# An antibody Fv against a Carnobacterium DUF4318 protein

The surface this antibody covers on the DUF4318 domain-containing protein from Carnobacterium is built from the target's N-terminal strand, a strand near its C-terminus, and neighboring loops. It mixes nonpolar side chains with acidic and basic ones. Every structure and outcome here is a computed prediction, with no experimental measurement behind it.

Target sequence: MKKGFLIDLVDTIPNNPTDDFICRLIEKQCNRDNEKVVFIQREKPIRFCLNDQITYEATLTLTNRAGQLVFCKEI

Starting Fv: VH: QVQLVQSGAEVKKPGASVKVSCKVSGYTSNFYMTHWVRQAPGKGLEWMGGFITLLRSAIYAQKFQGRVTMTEDTSTDTAYMELSSLRSEDTAVYYCATGRLGRRGKHALDPWGQGTLVTVSS VL: QSVVTQPPSVSAAPGQKVTISCSGSSSIIDDNYVSWYQQLPGTAPKLLIYDDDNRPSGIPDRFSGSKSGTSATLGITGLQTGDEADYYCGTDIIPNMTLVFGGGTKLTVL

Modelled complex:
């Protein structure tokens, strides 16, 4: 079962953000929410394990009306 | 407790526009989407789009692209849906409903407004 | 027609069980959260099931949700005449922030 979620720290994502910026944004949300994050790969394809349970791959959504968001899909 | 209260019924002529309001009260998070869903008489639910408060931006269903505008007045916590160039087939009950975005909470439409009947007749 | 398919109608006697299916592609059903809504005649839809199989507070446990592959299922046991309603599944297409409803299923309790 493959589900995903959006990172809700959406303010001021720069155009063409670096992989490090994306990873730091994921870390910031996880720290706020007291969730453990361990990165498997900090460069594209960015992959991390959340709470020692589920592995995710992070991508940017297409820039459209909603702007740019980080999407994390279970892999 | 979140509550959604919509504006009253409207009767419109073809070619006119309608603007339906939805007051959203009791929400404590700003990462949610206010969805608009319509239901023609005897028909199913049809998603029209929604407005994402944190992004101050809307996403529209392709069918309504170009005819619909969804906005929000943050000073009054009121969402608006405006549908232009009305036709008789736009006769429907129009609902607002909220959905959470992100990892936490329910990924569903809860709660729903009471609905606003819009009748388009010549 | 709809990218998410439901049977148009189902029926059963009071006290019995029914299931209502919600089918689509893996990218629509399996990859996303499925929710179920009850619409009693003349009323707004009400959330029954969220995140595939969770009941919100106030929904009795005779309502259940499950998902397997490209199909989601609403189960209703101990049918009551007050369960006669239209039932919709909805799927959140998370990366696009869009939502797809099934066509709806009319439940008749005979």
């Amino acid at each position: 079962m493959k589900k995903g979620f959006l990172i809700d720290l959406v303010d001021t994502i720069p155009n063409n953000p670096t992989d490090d910026f994306i990873c730091r944004l994921i870390e910031k949300q996880c720290n706020r929410d007291n969730e453990k994050v361990v990165f498997i790969q900090r460069e594209k394809p960015i992959r991390f394990c959340l709470n020692d349970q589920i592995t995710y791959e992070a991508t940017l959504t297409l820039t459209n009306r909603a702007g740019q968001l980080v999407f994390c899909k279970e892999i | 407790q979140v509550q959604l209260v919509q504006s009253g019924a409207e009767v419109k002529k073809p070619g006119a526009s309608v603007k339906v309001s939805c007051k959203v009260s009791g929400y404590t998070s700003n990462f949610y989407m206010t969805h608009w869903v319509r239901q023609a008489p005897g028909k199913g639910l049809e998603w029209m789009g929604g407005f994402i408060t944190l992004l101050r931006s809307a996403i529209y269903a392709q069918k309504f692209q170009g005819r619909v505008t969804m906005t929000e007045d943050t000073s009054t916590d009121t969402a608006y849906m405006e549908l232009s160039s009305l036709r008789s087939e736009d006769t429907a009950v129009y609902y607002c409903a909220t959905g959470r975005l992100g990892r936490r909470g329910k990924h569903a439409l809860d709660p729903w407004g009471q609905g606003t009947l819009v009748t388009v007749s010549s | 027609q709809s990218v998410v398919t439901q049977p148009p109608s189902v029926s059963a006697a009071p006290g019995q069980k029914v299931t209502i299916s919600c089918s689509g592609s893996s990218s629509i059903i399996d990859d996303n959260y499925v929710s179920w809504y009850q619409q009693l005649p003349g009323t707004a839809p009400k959330l029954l099931i969220y995140d595939d199989d969770n009941r919100p507070s106030g929904i009795p446990d005779r309502f259940s949700g499950s998902k397997s592959g490209t199909s989601a299922t609403l189960g209703i046991t101990g049918l009551q005449t007050g369960d006669e309603a239209d039932y919709y599944c909805g799927t959140d297409i998370i990366p696009n922030m869009t939502l797809v409803f099934g066509g709806g299923t009319k439940l008749t309790v005979l």

Numbering runs sequentially along each chain, not by an antibody scheme. Antibody residues are marked heavy or light; all others belong to the target.

## Round 1: Heavy S57A

Heavy S57, in CDR-H2, grazes target R65 and A66. With alanine here, the design ranks about level with the start, which remains the running best. The methyl group rests against A66, and the hydroxyl appears dispensable at this stage.

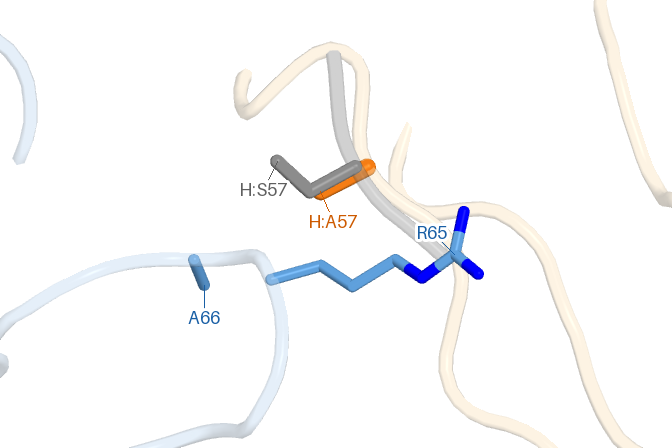
Heavy S57A beside target R65 and A66, with the old side chain gray, the new one orange and target residues blue. The close-ups each come from a single predicted structure, whose polar contacts are dashed; the text goes by what most predictions agree on, which may be fewer bonds.

## Round 2: Light P95G

Light P95, in CDR-L3, lies against target F71. Changing it to glycine leaves the ranking essentially unchanged, and proline stays. The F71 contact disappears while a backbone hydrogen bond to T61 forms, perhaps an even trade.

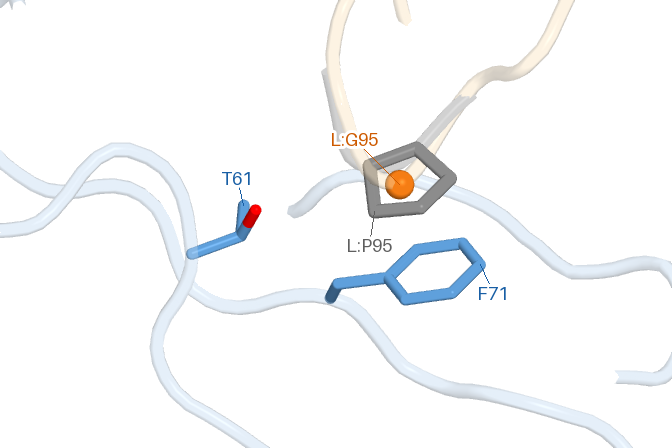
Light P95G with target T61 and F71.

## Round 3: Light I94H

Light I94, also in CDR-L3, nestles among target F5, L6 and F71. The histidine variant ranks far worse and cannot be placed reliably on the target. A flat, polar imidazole probably suits this greasy cluster poorly.

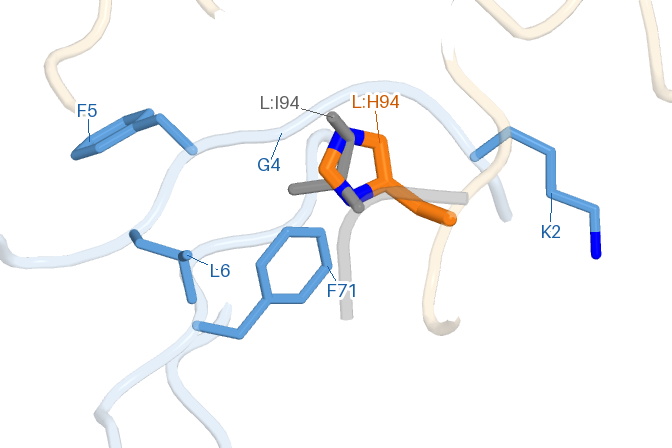
Light I94H among target F5, L6 and F71.

## Round 4: Light Y33K

The ring of light Y33, in CDR-L1, leans on target K3. Lysine in its place ranks far worse, with no dependable binding geometry. The likely cause is twofold: the lysine of the target loses an aromatic surface to lie along, and it meets another positive charge.

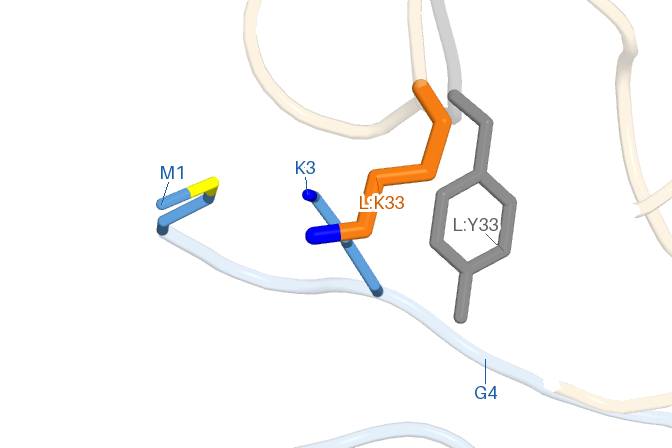
Light Y33K near target K3 and G4, with the variant laid onto the earlier design's pose.

## Round 5: Heavy L54K, L55W and G102I

In CDR-H2, heavy L54 contacts target V10, and heavy L55 contacts V10, A66 and L69. Heavy G102, in CDR-H3, brushes F5 and L6. Together the three mutations rank worse, and the modelled complex becomes uncertain. Added bulk at heavy 55 or 102 could crowd the interface, but their effects cannot be separated.

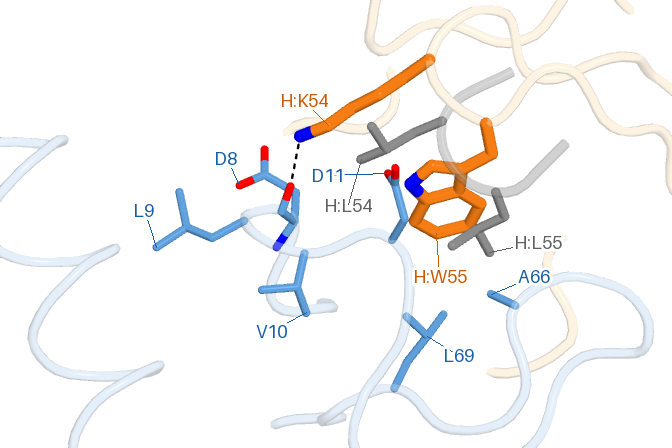
Heavy L55W and L54K near target V10, A66 and L69.

## Round 6: Light D31L

Light D31, in CDR-L1, sits just within reach of target K2 and K3. Leucine ranks worse and yields no trustworthy placement. Even without a salt bridge, a negative charge may be useful beside these lysines.

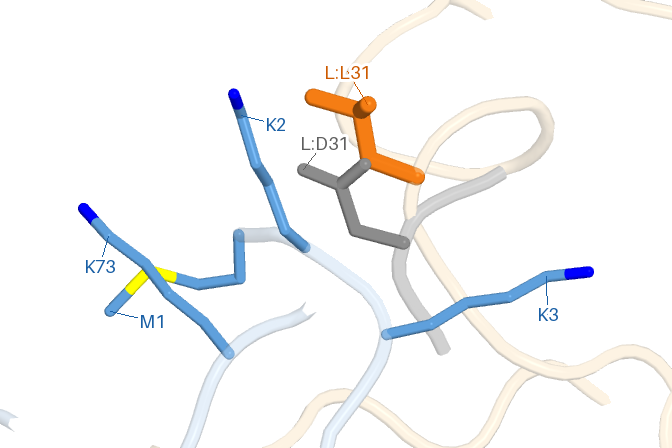
Light D31L near target K2 and K3.

## Round 7: Heavy L54K, light Y33F and light P95I

The original residues meet target V10, K3 and F71, respectively. This combination ranks about the same as the running best and is not kept.

Heavy K54 still touches V10 and hydrogen-bonds to the D8 backbone. Light F33 retains K3, while light I95 retains F71 and adds a backbone hydrogen bond to T61. Light I94 exchanges F5 and L6 for G4. Gains and losses may cancel. Since heavy L54K is tolerated in this company, suspicion for round 5 shifts toward the other mutations.

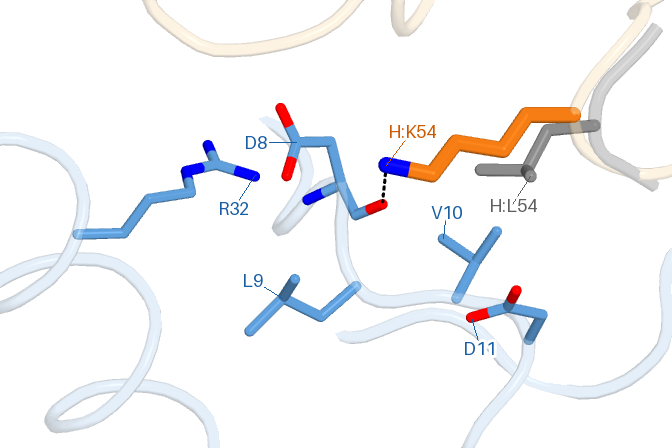
Heavy L54K beside target D8, L9 and V10.

## Round 8: Heavy L54I

Heavy L54, whose contact is target V10, now changes alone, to its isomer isoleucine. The design ranks better and becomes the running best.

Heavy I54 spans L9, V10 and D11. Nearby, heavy F31 gains I7 but loses V10, and heavy L55 reaches G67; light I94 lets go of F5. Branching closer to the backbone seems to fit this target loop better while keeping the contact nonpolar.

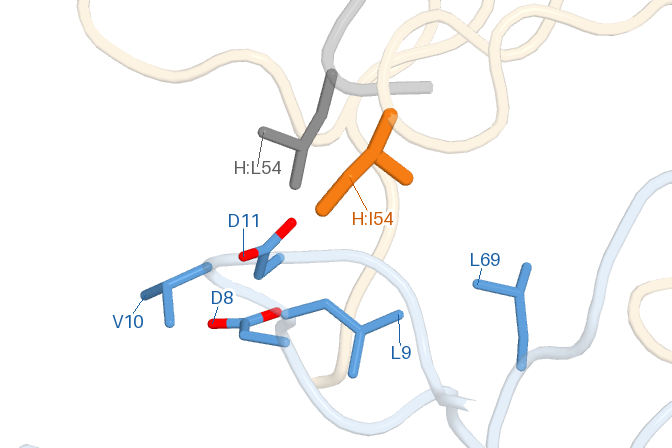
Heavy L54I alongside target L9, V10 and D11.

## Round 9: Light P95S

Light P95 still rests on target F71. Serine here ranks worse than the running best. It keeps F71 and makes a backbone hydrogen bond to T61, but heavy L101 loses touch with L6. That distant loss may matter, as the local contacts do not explain the decline.

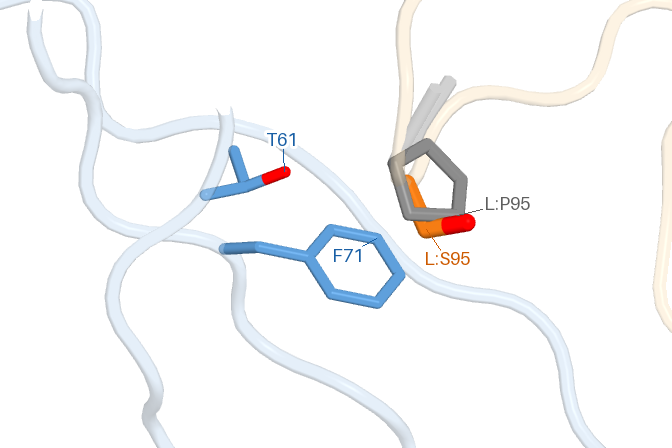
Light P95S with target T61 and F71.

## Round 10: Heavy G102D, heavy R104N and light Y33W

Heavy G102 skims target L6 and D8. Heavy R104 lies against D33 and forms salt bridges with D33 and E35. Light Y33 contacts K3 and hydrogen-bonds to the G4 backbone. The triple mutant ranks better, and all three mutations pass into the new running best.

Light W33 preserves both interactions with a larger ring. Heavy N104 only grazes D33, but heavy R103 picks up a salt bridge to it, along with a backbone hydrogen bond to D8. Heavy D102 sits near the like-charged D8, ordinarily a liability. The broader ring or the new role of heavy R103 may outweigh this, though no single mutation can be credited.

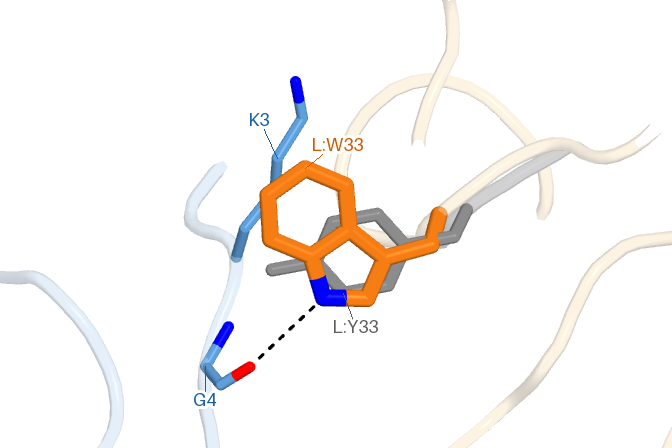
Light Y33W beside target K3 and G4.

## Round 11: Heavy F31M, L55T and D102Y

Heavy F31, in CDR-H1, covers target L6, I7, D8, L9 and L69. Heavy L55 meets G67 and L69, and heavy D102 neighbors D8. This set ranks far worse, leaving the docking unresolved. Lost nonpolar coverage at heavy 31 and 55, or crowding by tyrosine, could outweigh any relief of charge repulsion.

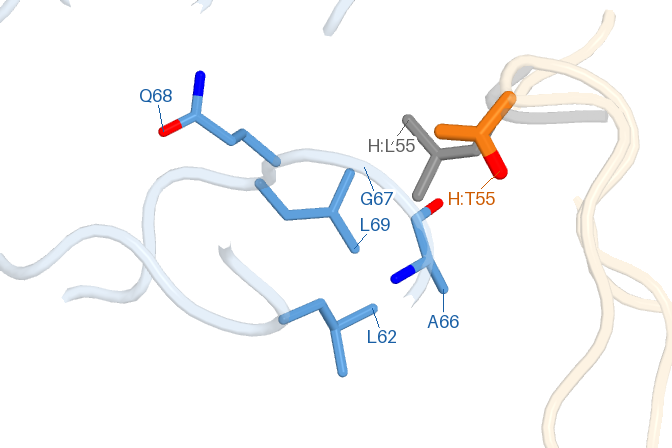
Heavy L55T near target G67 and L69, with the variant laid onto the earlier design's pose.

## Round 12: Light P95S

Serine is tried again, in a design where light P95 both touches target F71 and makes the backbone hydrogen bond to T61. This time the ranking holds steady, and proline is retained. Both interactions survive. Set beside round 9, this suggests that the cost of serine depends on the surrounding design.

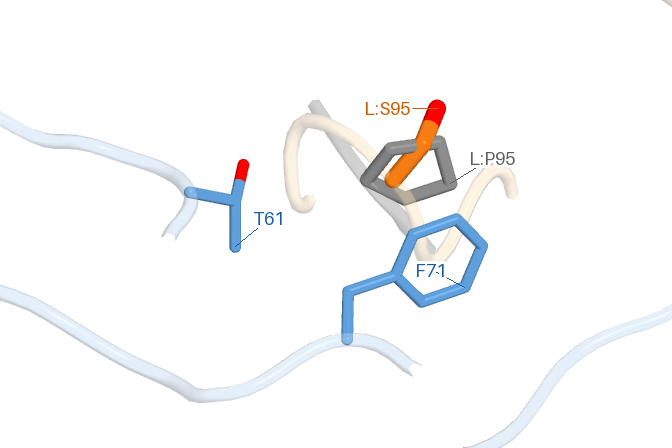
Light P95S next to target T61 and F71.

## Round 13: Heavy L55P, heavy N104A and light D52N

Heavy L55 contacts target G67 and L69, heavy N104 brushes D33, and light D52, in CDR-L2, forms a salt bridge with K3. The variant ranks far worse, and no convincing complex emerges. Proline may distort CDR-H2, and asparagine removes a countercharge for K3; either could be responsible.

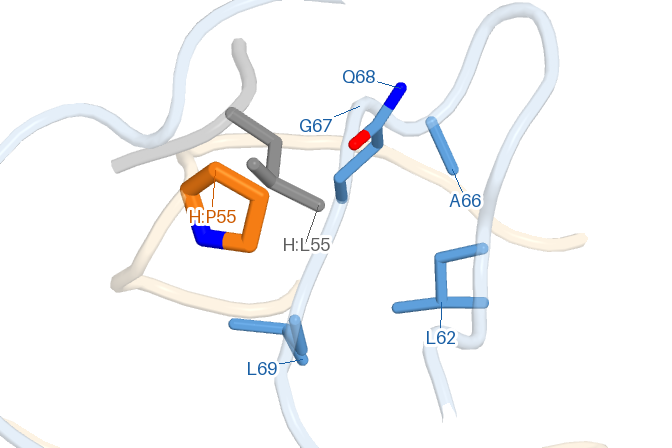
Heavy L55P near target A66, G67 and L69.

## Round 14: Heavy L101I

Heavy L101, in CDR-H3, presses against target L6. Isoleucine ranks far worse, with no reliable pose. The swap that helps at heavy 54 hurts here, presumably because branching near the backbone disturbs the loop or the fit against L6. Equal size and similar hydrophobicity do not make side chains interchangeable.

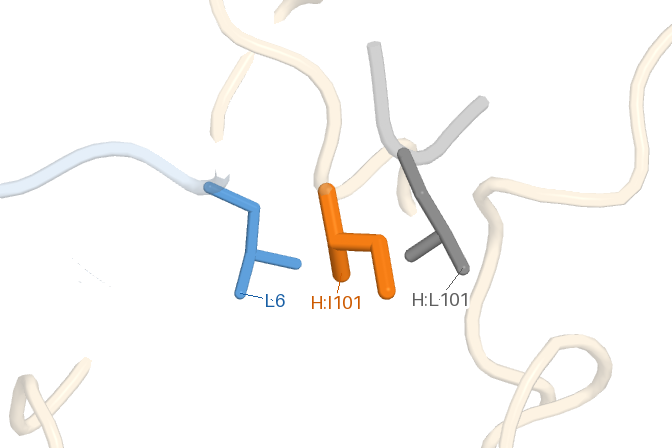
Heavy L101I with target L6.

## Round 15: Heavy F31N

Heavy F31 spreads across target L6 through L9 and reaches L69. With asparagine instead, the design ranks far worse and its position on the target is unclear. A small polar amide probably cannot replace the ring's broad nonpolar contact.

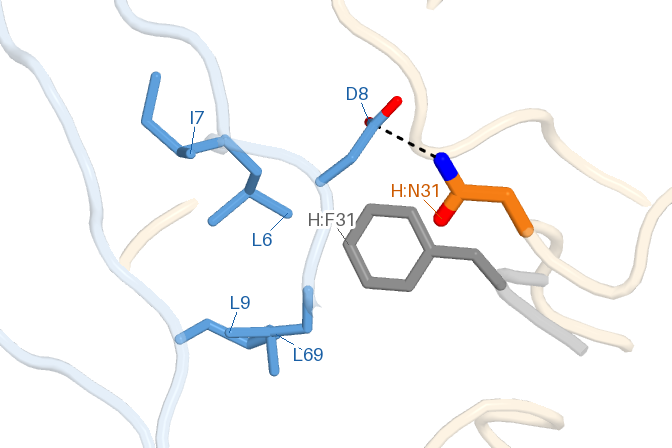
Heavy F31N among target L6, I7, D8, L9 and L69.

## Round 16: Light I94V

Light I94 now contacts target L6 and F71. Valine ranks neither better nor worse, so isoleucine stays. Both contacts persist, although light W33 loses its hydrogen bond to G4. Together with round 3, this suggests that aliphatic character matters more here than exact length.

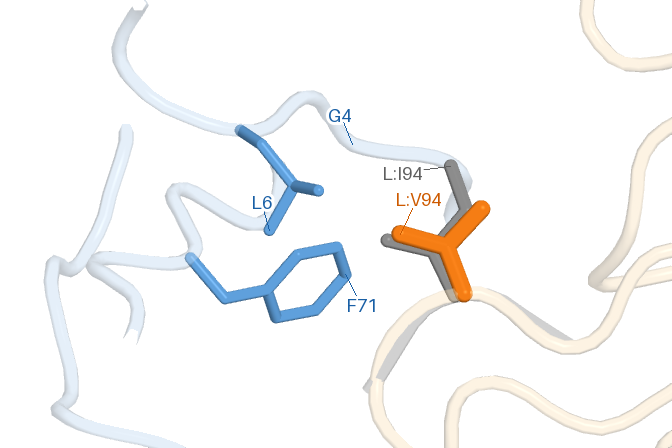
Light I94V with target G4, L6 and F71.

## Round 17: Heavy L55Q, heavy D102Y and light P95V

Heavy L55 sits on target G67 and L69, heavy D102 is close to D8, and light P95 engages T61 and F71. The combination ranks far worse and gives no credible arrangement. Since light 95 accepts several substitutions, the polar glutamine or bulky tyrosine is the likelier cause.

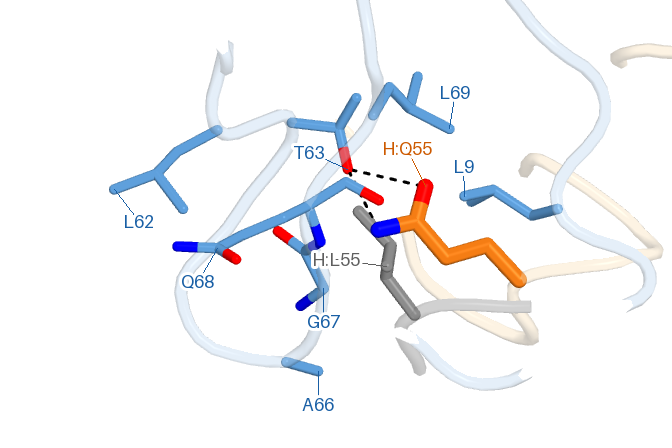
Heavy L55Q near target L62, G67 and L69.

## What this target wants

The best design overall comes from round 10 and carries heavy L54I, G102D and R104N with light Y33W. It ranks far better than the start, and its interface is predicted with confidence.

Final Fv: VH: QVQLVQSGAEVKKPGASVKVSCKVSGYTSNFYMTHWVRQAPGKGLEWMGGFITILRSAIYAQKFQGRVTMTEDTSTDTAYMELSSLRSEDTAVYYCATGRLDRNGKHALDPWGQGTLVTVSS VL: QSVVTQPPSVSAAPGQKVTISCSGSSSIIDDNWVSWYQQLPGTAPKLLIYDDDNRPSGIPDRFSGSKSGTSATLGITGLQTGDEADYYCGTDIIPNMTLVFGGGTKLTVL

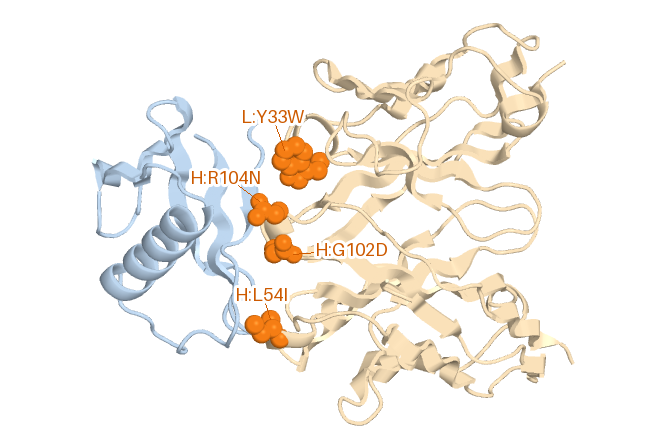
The whole final complex, with the target pale blue, the antibody pale orange and side chains that differ from the start as orange spheres.

The predictions favor well-fitted nonpolar coverage of target L6, L69 and F71: phenylalanine at heavy 31, leucine at heavy 101, and isoleucine or valine at light 94, with light M97 also covering L6 and L69. Isoleucine is preferred at heavy 54, against L9 through D11. Leucine is the safest choice at heavy 55, although its replacements appear only in combinations.

Around this core, the models favor an aromatic residue at light 33 against K3, with acidic light D31 and D52 nearby. Heavy R103, never mutated here, pairs with D33 and E35. Light 95 is comparatively forgiving, as its hydrogen bond to T61 uses the backbone.

The predictions argue against polar residues at heavy 31 or light 94, lysine at light 33, and isoleucine at heavy 101. Bulky residues at heavy 102 also warrant caution: every combination containing one ranks worse, though none isolates its effect.